# A nanobody interface with a polysaccharide biosynthesis domain-containing protein

The starting design was a 119-residue nanobody (VHH) set against a largely helical surface of a polysaccharide biosynthesis domain-containing protein from Aculeata. All structures and outcomes here were computed rather than measured, and real binding may differ.

Target sequence: MAQIGNITADQLMAGTSVLSRPAEEFENDPSLEAMWAIKAMEHAEVYFNILCSVDPKLLKLTPHDEQIYKTFKDTFPSMKVNKVDEDELKSPEGKIKWRFFCEQFKDIVEDYSFGTLLRADCTGDYSEQNSILTTRIQFYAIELTRNREGFNDGVREKYKSNRTVKK

Starting nanobody: EVQLVESGGGVVQPGRSLRLSCAASGFTLSDHVMSWVRQAPGKGLEWIGDIYTNGTTLYNPSLKSLVTISRDDSTNTLYLQMNSLRAEDTAIYYCAKENEFLIGFYDLWGKGTLVTVSS

Predicted starting complex, target first:
């Protein structure tokens, strides 16, 4: 059974499920958006360190990876994941397709709606120019595909320079 | 001051139609993805549909034959037309503005308008 605290945190982050009282609580608090950006950057740092440390094909991102991957391949059979175009994501056509995808996971993936940084080009790091703000479920769909289909295989070797041998 | 104000709710008989309005102030509706969302008593939020900046609409499949979303840019007003209303359509209806970057995340909500379907 999901705890009330987890539901509240997800709703606050997502904004769509917050208690339906935006005028009384957090609707216009700019510090919440800054908090989301900080959390997204912290997540990106942790994730990239993991990509630099382990074989991406071994990574499990959620308990629902198989469903996410299959639904993504069904919904976007022609999407190229090696380099993602932010303008396409933000276009009406892109948003429409992703809206149906995201809605399918609303009650399945607890953090589906969290703000999350996605590397636009999978061969790069999280530089400002290579970072796109997306929802967590979009991040999972794209990164699962990148991990499973070999697109992230080169990251560990490319960013191992200056890595010291220490514990 | 940026806000959304829903109106048009009330008590309606089953089988009838009802149109809800959402007046926007402080921003231009057509520059944003706008949504209708409802919450029935004791239930979670249910997405009804969106209208996109190019005018395209998208609906929850379970509701698409019963609802129509439209926008009047000259009055900066969003509408929800509901047909063949049933008791299970009793809910508080909200309009909301989607965040520019996060799909399904709404950064501005109205206070809602109550629709009660009752004989």
């Amino acid at each position: 059974m999901a705890q009330i605290g987890n539901i509240t945190a997800d709703q606050l982050m997502a904004g769509t499920s917050v208690l339906s009282r935006p005028a009384e609580e957090f609707e216009n608090d700019p510090s919440l958006e800054a908090m989301w950006a900080i959390k997204a950057m912290e997540h990106a740092e942790v994730y990239f360190n993991i990509l630099c440390s382990v074989d991406p094909k071994l990574l499990k991102l959620t308990p629902h990876d198989e469903q996410i991957y299959k639904t993504f391949k069904d919904t976007f059979p022609s999407m190229k994941v090696n380099k993602v175009d932010e303008d396409e994501l933000k276009s009406p056509e892109g948003k429409i397709k992703w809206r149906f995808f995201c809605e399918q996971f609303k009650d399945i993936v607890e953090d589906y709606s969290f703000g999350t940084l996605l590397r636009a080009d999978c061969t790069g790091d999280y530089s400002e120019q290579n970072s796109i703000l997306t929802t967590r479920i979009q991040f999972y769909a794209i990164e699962l595909t990148r991990n499973r289909e070999g697109f992230n295989d080169g990251v560990r070797e490319k960013y191992k320079s200056n890595r010291t041998v220490k514990k | 001051e940026v806000q959304l104000v829903e109106s048009g709710g009330g008590v309606v008989q089953p089988g009838r139609s009802l149109r809800l309005s959402c007046a926007a102030s402080g921003f231009t509706l057509s520059d944003h993805v706008m949504s209708w969302v409802r919450q029935a008593p004791g239930k979670g939020l249910e997405w009804i549909g969106d209208i996109y900046t190019n005018g395209t609409t998208l609906y929850n499949p379970s509701l698409k034959s019963l609802v129509t979303i439209s926008r009047d840019d000259s009055t900066n007003t969003l509408y929800l037309q509901m047909n063949s209303l049933r008791a299970e359509d009793t809910a508080i209806y909200y309009c909301a503005k989607e965040n520019e970057f996060l799909i399904g995340f709404y950064d501005l909500w109205g206070k809602g308008t109550l629709v009660t379907v009752s004989s």

Residues are numbered sequentially along each chain, not by an antibody scheme. The binder's CDR2 lay against target Pro92, Lys95, Ile96, Arg99 and Phe100, with binder Asp50 forming a salt bridge to that arginine. CDR3 reached target Lys90 and a patch of strand residues, Gly115 and Leu133 to Thr135. Framework residues, including Trp47 and Pro61, completed the binder's footprint.

## Around target Arg99 and Pro92

Predicted affinity following L58W turned out far lower than that of the starting design, the first incumbent. Binder Leu58, in CDR2, had rested against target Ile96, Arg99 and Phe100, whereas the variant could not be placed reliably. The indole was probably too bulky for that space.

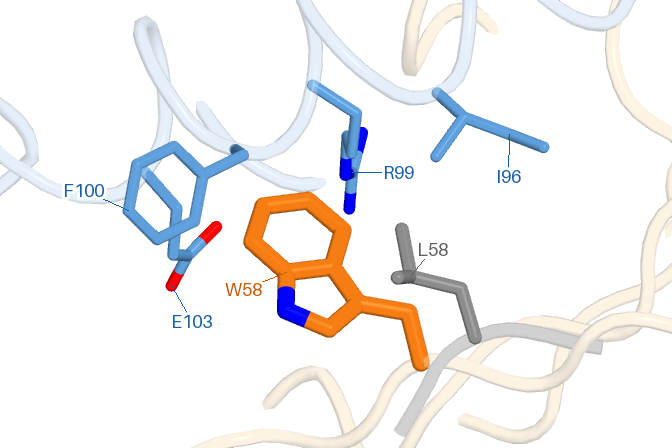
L58W beside target Ile96, Arg99, Phe100 and Glu103, with the old side chain gray, the new one orange and the target's residues blue. Each close-up shows one of several predicted models, with close polar atoms joined by dashes; the text follows the consensus of the predictions, so the two can differ.

For the CDR3 variant Y106H, the computed result was parity with the incumbent, which was retained. Binder Tyr106 had hydrogen-bonded to target Arg99, which histidine only grazed. The binder shifted, also losing a backbone hydrogen bond to target Lys95 and packing against target Cys102. The contacts did not explain why these losses were tolerated.

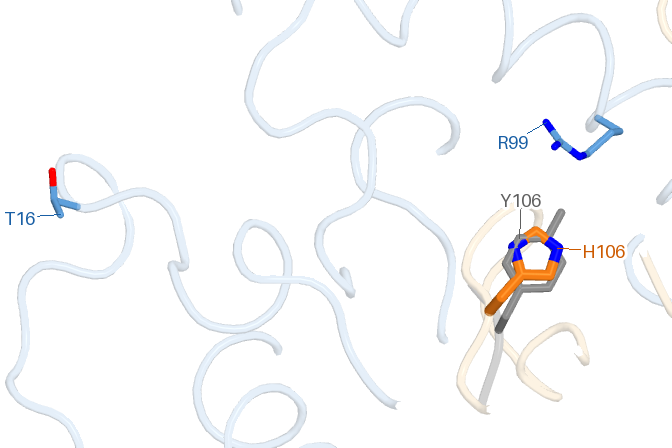
Y106H with target Thr16 and Arg99.

Following N54R, modelled affinity decreased sharply. Binder Asn54, in CDR2, had leaned on target Pro92, and with arginine no dependable complex emerged. A long, charged side chain may have been hard to accommodate beside the proline.

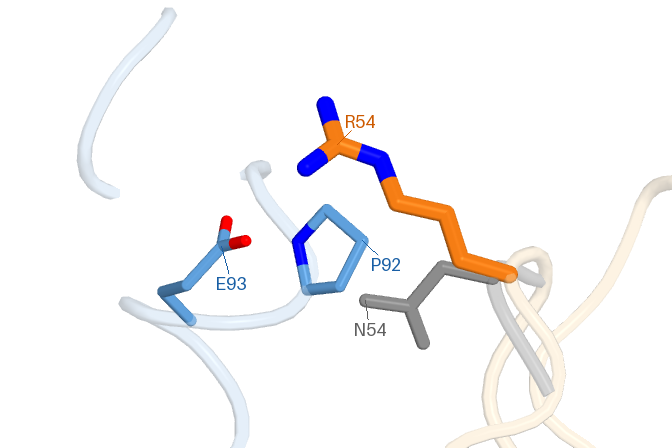
N54R laid onto the earlier design's pose, near target Pro92 and Glu93.

## CDR3 and target Lys90 and Lys95

F101D was predicted to be an affinity-enhancing substitution, and the variant became the incumbent. Like the phenylalanine before it, binder Asp101 packed against target Lys90 and Leu133, but it added a salt bridge to the lysine. That pairing plausibly outweighed both the like charge of nearby target Glu86 and the loss, as the binder moved, of a backbone hydrogen bond between its Leu45 and target Lys106.

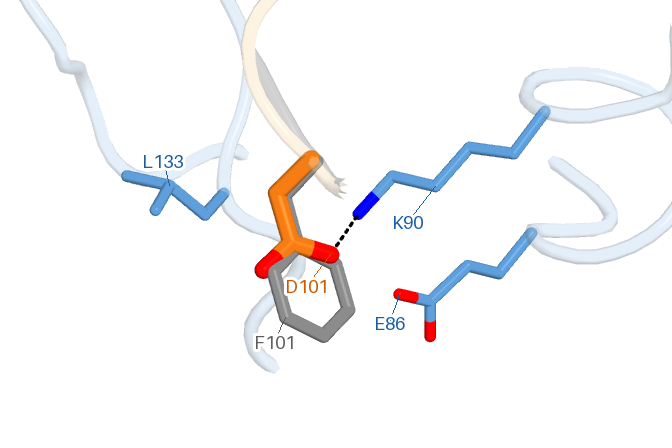
F101D among target Glu86, Lys90 and Leu133.

Variant E98R behaved in the prediction as a severely compromised binder. Binder Glu98 had only brushed target Lys95, yet arginine left no credible pose. Reversing the charge near a lysine may have caused repulsion, which can act without close packing.

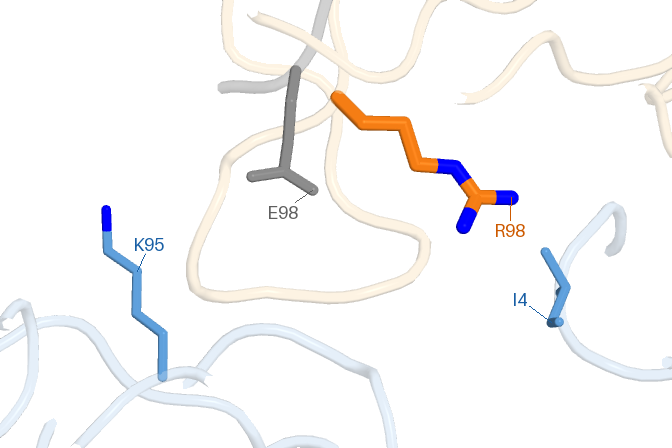
E98R with target Ile4 and Lys95.

## Across the CDR2 and CDR3 contacts

Together, L58W and G104S greatly hindered predicted binding. Binder Trp58 kept leucine's contact with target Ile96 but traded target Arg99 for Phe100. In CDR3, Ser104 hydrogen-bonded to target Arg99, which glycine had scarcely reached. The shifted binder gained a salt bridge and a backbone hydrogen bond elsewhere, but brought its Asp107 near the like-charged target Glu33. Since L58W had already fared badly alone, the serine's share was unclear.

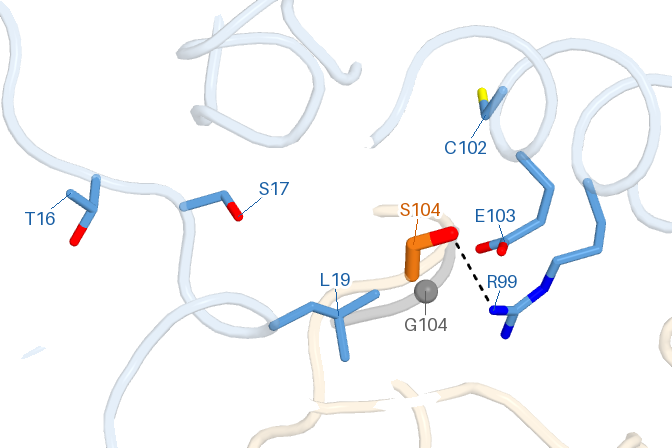
G104S with target residues including Arg99, Cys102 and Glu103.

Computed affinity following F105Y turned out essentially unchanged, and the incumbent stayed. Its CDR3 residue Phe105 had no consistent partner, while tyrosine, in an altered pose, lay against target Trp36. This added aromatic contact apparently offered little net benefit.

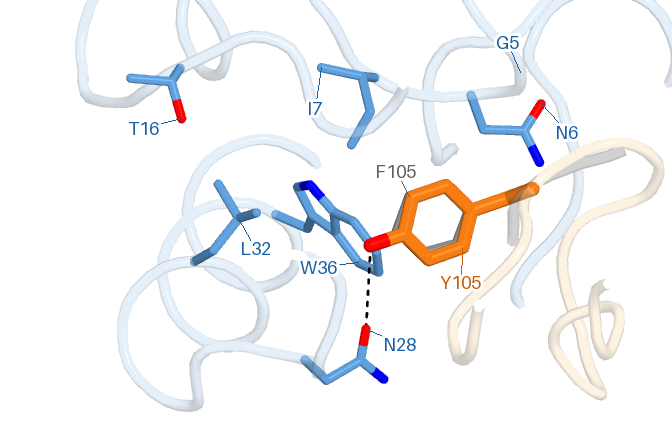
F105Y with target residues including Asn28, Leu32 and Trp36.

When N54R was examined again, now alongside binder Asp101, the result was a predicted loss relative to the incumbent. Arginine exchanged asparagine's packing on target Pro92 for a salt bridge with target Glu93. The binder moved, gaining contacts with target Lys106 and Val18 while its Thr56 left target Ile96. The new interactions seemingly did not repay the lost CDR2 packing.

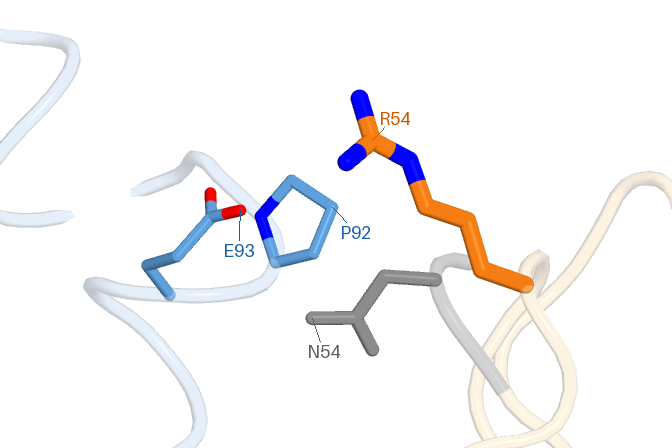
N54R beside target Pro92 and Glu93.

With L102I, expected affinity decreased. Binder Leu102, in CDR3, had covered target Gly115, Leu133 and Thr134. Isoleucine kept these and added target Trp36 and Thr135, and in the shifted pose binder Glu98 paired with target Arg99. The added contacts did not explain the loss, though isoleucine's branch next to the backbone may have fitted less comfortably.

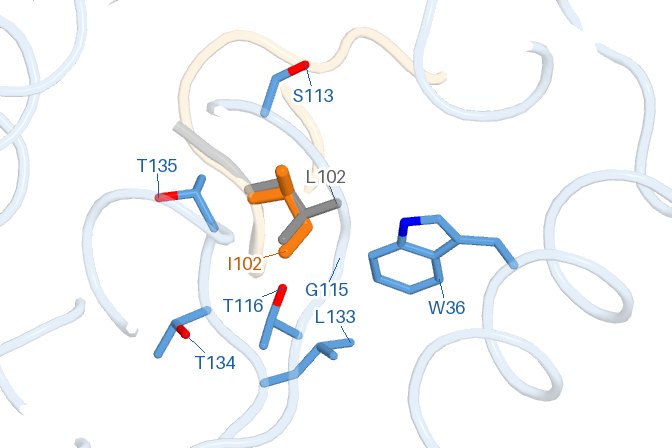
L102I with target residues including Trp36, Gly115, Leu133, Thr134 and Thr135.

G104P was modelled as a strongly affinity-reducing substitution. Binder Gly104 had made only glancing contact with target Arg99, and the proline variant had no reliable placement. Glycine permits backbone angles that proline's ring forbids, so the substitution may have distorted CDR3.

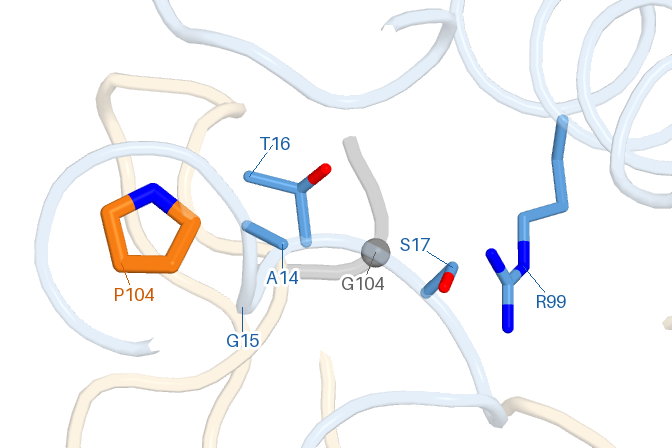
G104P laid onto the earlier design's pose, with target Ala14 to Ser17 and Arg99.

The variant combining E100D and F105E behaved computationally as an improved binder and became the incumbent. Binder Asp100 preserved the glutamate's backbone hydrogen bond to target Lys95. With a change of pose, binder Glu105 packed against and hydrogen-bonded to target Ser113, where phenylalanine had lacked a steady partner. A polar group suited to the serine is an appealing explanation, but neither substitution was tested alone.

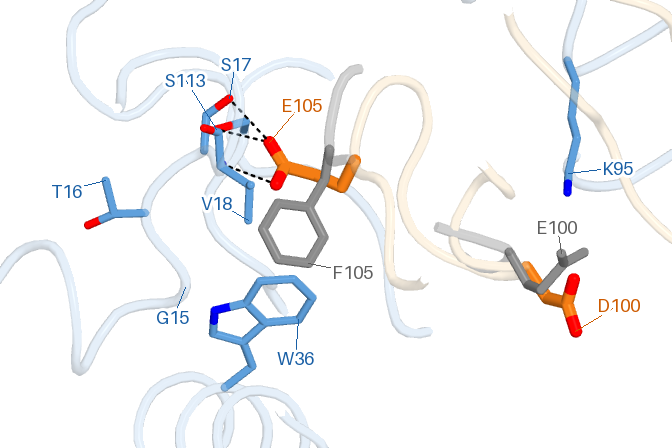
F105E and E100D with target residues including Trp36, Lys95 and Ser113.

## CDR2 on the helix from target Pro92 to Phe100

Y52T severely hindered modelled binding. The ring of binder Tyr52 had spanned target Pro92, Lys95 and Ile96, and with threonine the complex could not be modelled with confidence. Threonine was probably too short to cover this surface, to which even lysine offers a nonpolar stem.

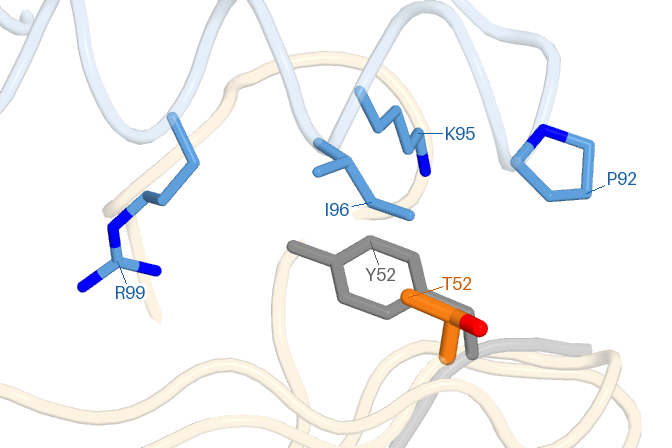
Y52T with target Pro92, Lys95, Ile96 and Arg99.

Predicted affinity following N54D turned out lower. Aspartate still touched target Pro92, as asparagine had, although the binder shifted. Repulsion from target Glu93 was conceivable, but arginine had also lost here, so the position seemed to prefer a small, neutral side chain to either charge.

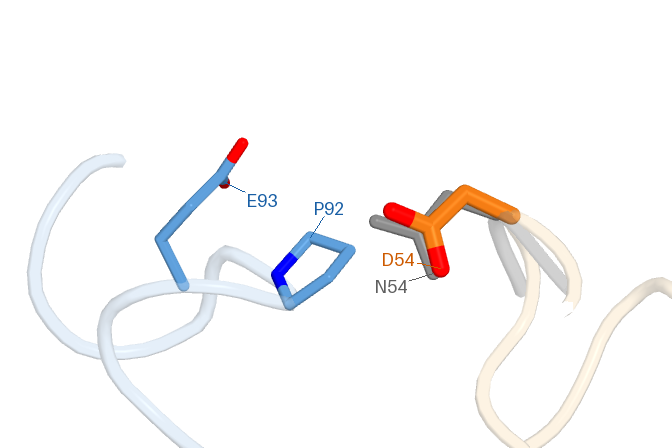
N54D beside target Pro92 and Glu93.

For Y52F with L58A, the computed result was a loss of binding. Binder Phe52 retained the tyrosine's partners, while Ala58 kept only target Phe100, giving up target Ile96 and Arg99. The repositioned binder gained a salt bridge from its Glu98 to target Arg99 and packing from its Trp109 on target Ala23. Reduced nonpolar coverage by alanine was a plausible cause, though the missing tyrosine hydroxyl could also have mattered.

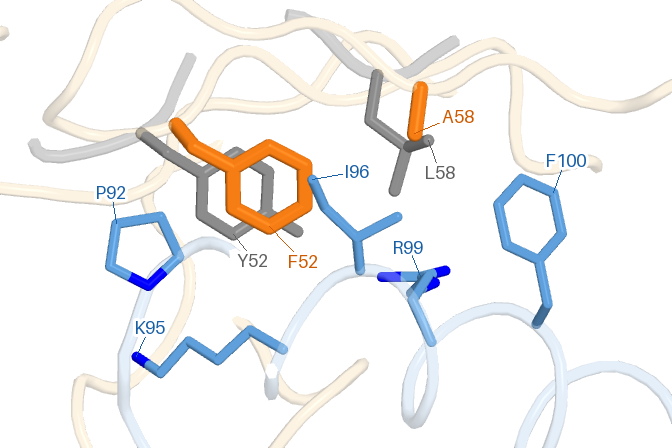
Y52F and L58A along target Pro92, Lys95, Ile96, Arg99 and Phe100.

## The helical face and the strand patch

Following Y52F with G104D, modelled affinity decreased steeply. Binder Phe52 held target Lys95 and Ile96 but lost Pro92. Binder Asp104 formed a salt bridge with target Arg99, which glycine had only skimmed, yet also approached the like-charged target Glu103. As the pose changed, binder Pro61 left target Phe100, and packing on target Thr135 gave way to a backbone hydrogen bond. Repulsion or lost glycine flexibility may have contributed, but the two substitutions could not be separated.

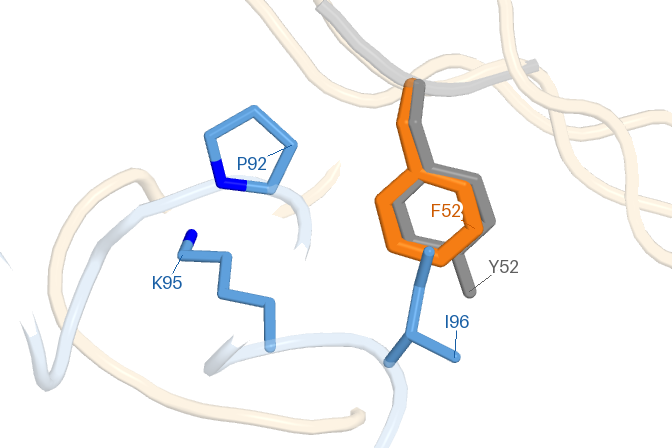
Y52F with the old binder laid onto the new pose, beside target Pro92, Lys95 and Ile96.

Y52F with E105R was an affinity-reducing combination in the prediction. Binder Phe52 again lost target Pro92. Binder Arg105 lay against target Trp36 and hydrogen-bonded to the backbone of target Ser113, replacing the glutamate's contacts. The shifted binder gained the salt bridge from its Glu98 to target Arg99 but shed some packing on target Lys95, Ile96 and Phe100. Either substitution might have loosened its seat on the helix.

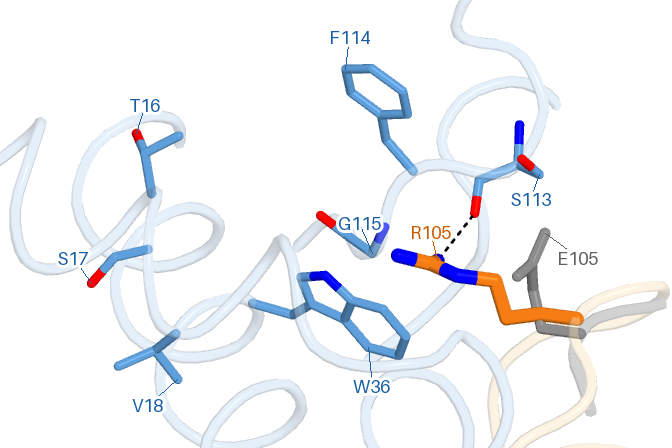
E105R with target residues including Trp36, Ser113, Phe114 and Gly115.

The variant carrying D50K and N54V behaved as a badly compromised binder in the modelling, with no trustworthy pose. Binder Asp50 had paired with target Arg99, and binder Asn54 had rested on target Pro92. Lysine would be expected to turn that attraction into repulsion, although valine's part remained unknown.

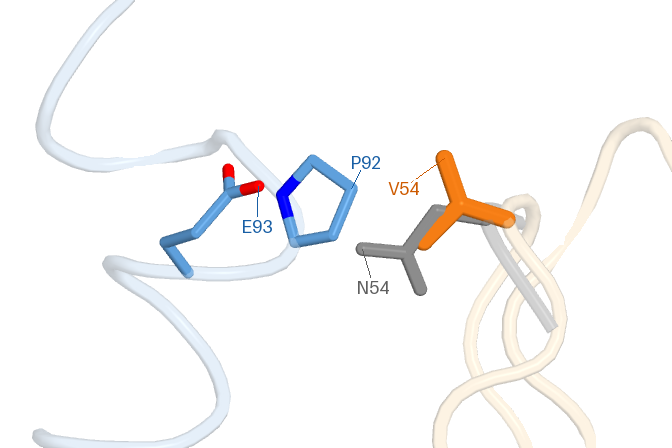
N54V laid onto the earlier design's pose, near target Pro92 and Glu93.

L102H with G104Y greatly hindered computed binding. Binder Leu102 had contacted target Trp36 and the strand patch, and binder Gly104 had lightly touched target Arg99, whereas the variant's position was uncertain. A polar ring replacing leucine, a bulky ring replacing glycine, or both could have been responsible.

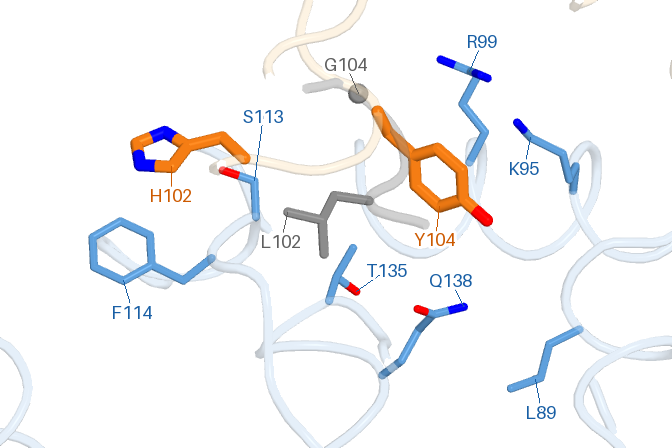
G104Y and L102H with target residues including Lys95, Arg99, Ser113 and Thr135.

## The whole interface

The best design overall carried E100D, F101D and F105E. It was predicted to bind far better than the starting design, and its interface was modelled with confidence.

Final nanobody: EVQLVESGGGVVQPGRSLRLSCAASGFTLSDHVMSWVRQAPGKGLEWIGDIYTNGTTLYNPSLKSLVTISRDDSTNTLYLQMNSLRAEDTAIYYCAKENDDLIGEYDLWGKGTLVTVSS

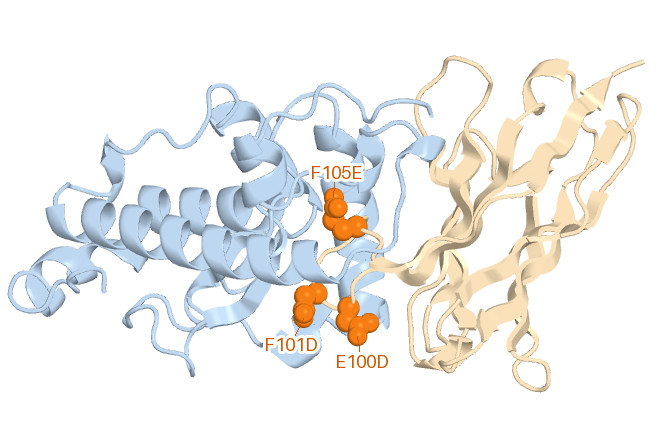
The final complex, with the target pale blue, the binder pale orange and the side chains that differ from the start as orange spheres.

On the target's helix, the predictions favored keeping the binder's CDR2 intact: an acid at position 50 facing target Arg99, tyrosine at 52 and leucine at 58 around target Ile96, and a small, neutral asparagine at 54 beside target Pro92. The case for binder Asp50 rested on its salt bridge and one double substitution.

In CDR3, they favored aspartate at 101 for target Lys90, leucine at 102 for the strand patch, glycine at 104 and glutamate over arginine at 98. Binder Asp100 and Glu105 were favored as a pair, the latter reaching target Ser113.

The predictions argued against tryptophan at binder position 58, a short side chain at 52, either charge at 54, isoleucine at 102, proline at 104, and turning the binder's interface acids into bases. New salt bridges were no guarantee of better predicted binding, particularly when packing against the helix was given up along the way.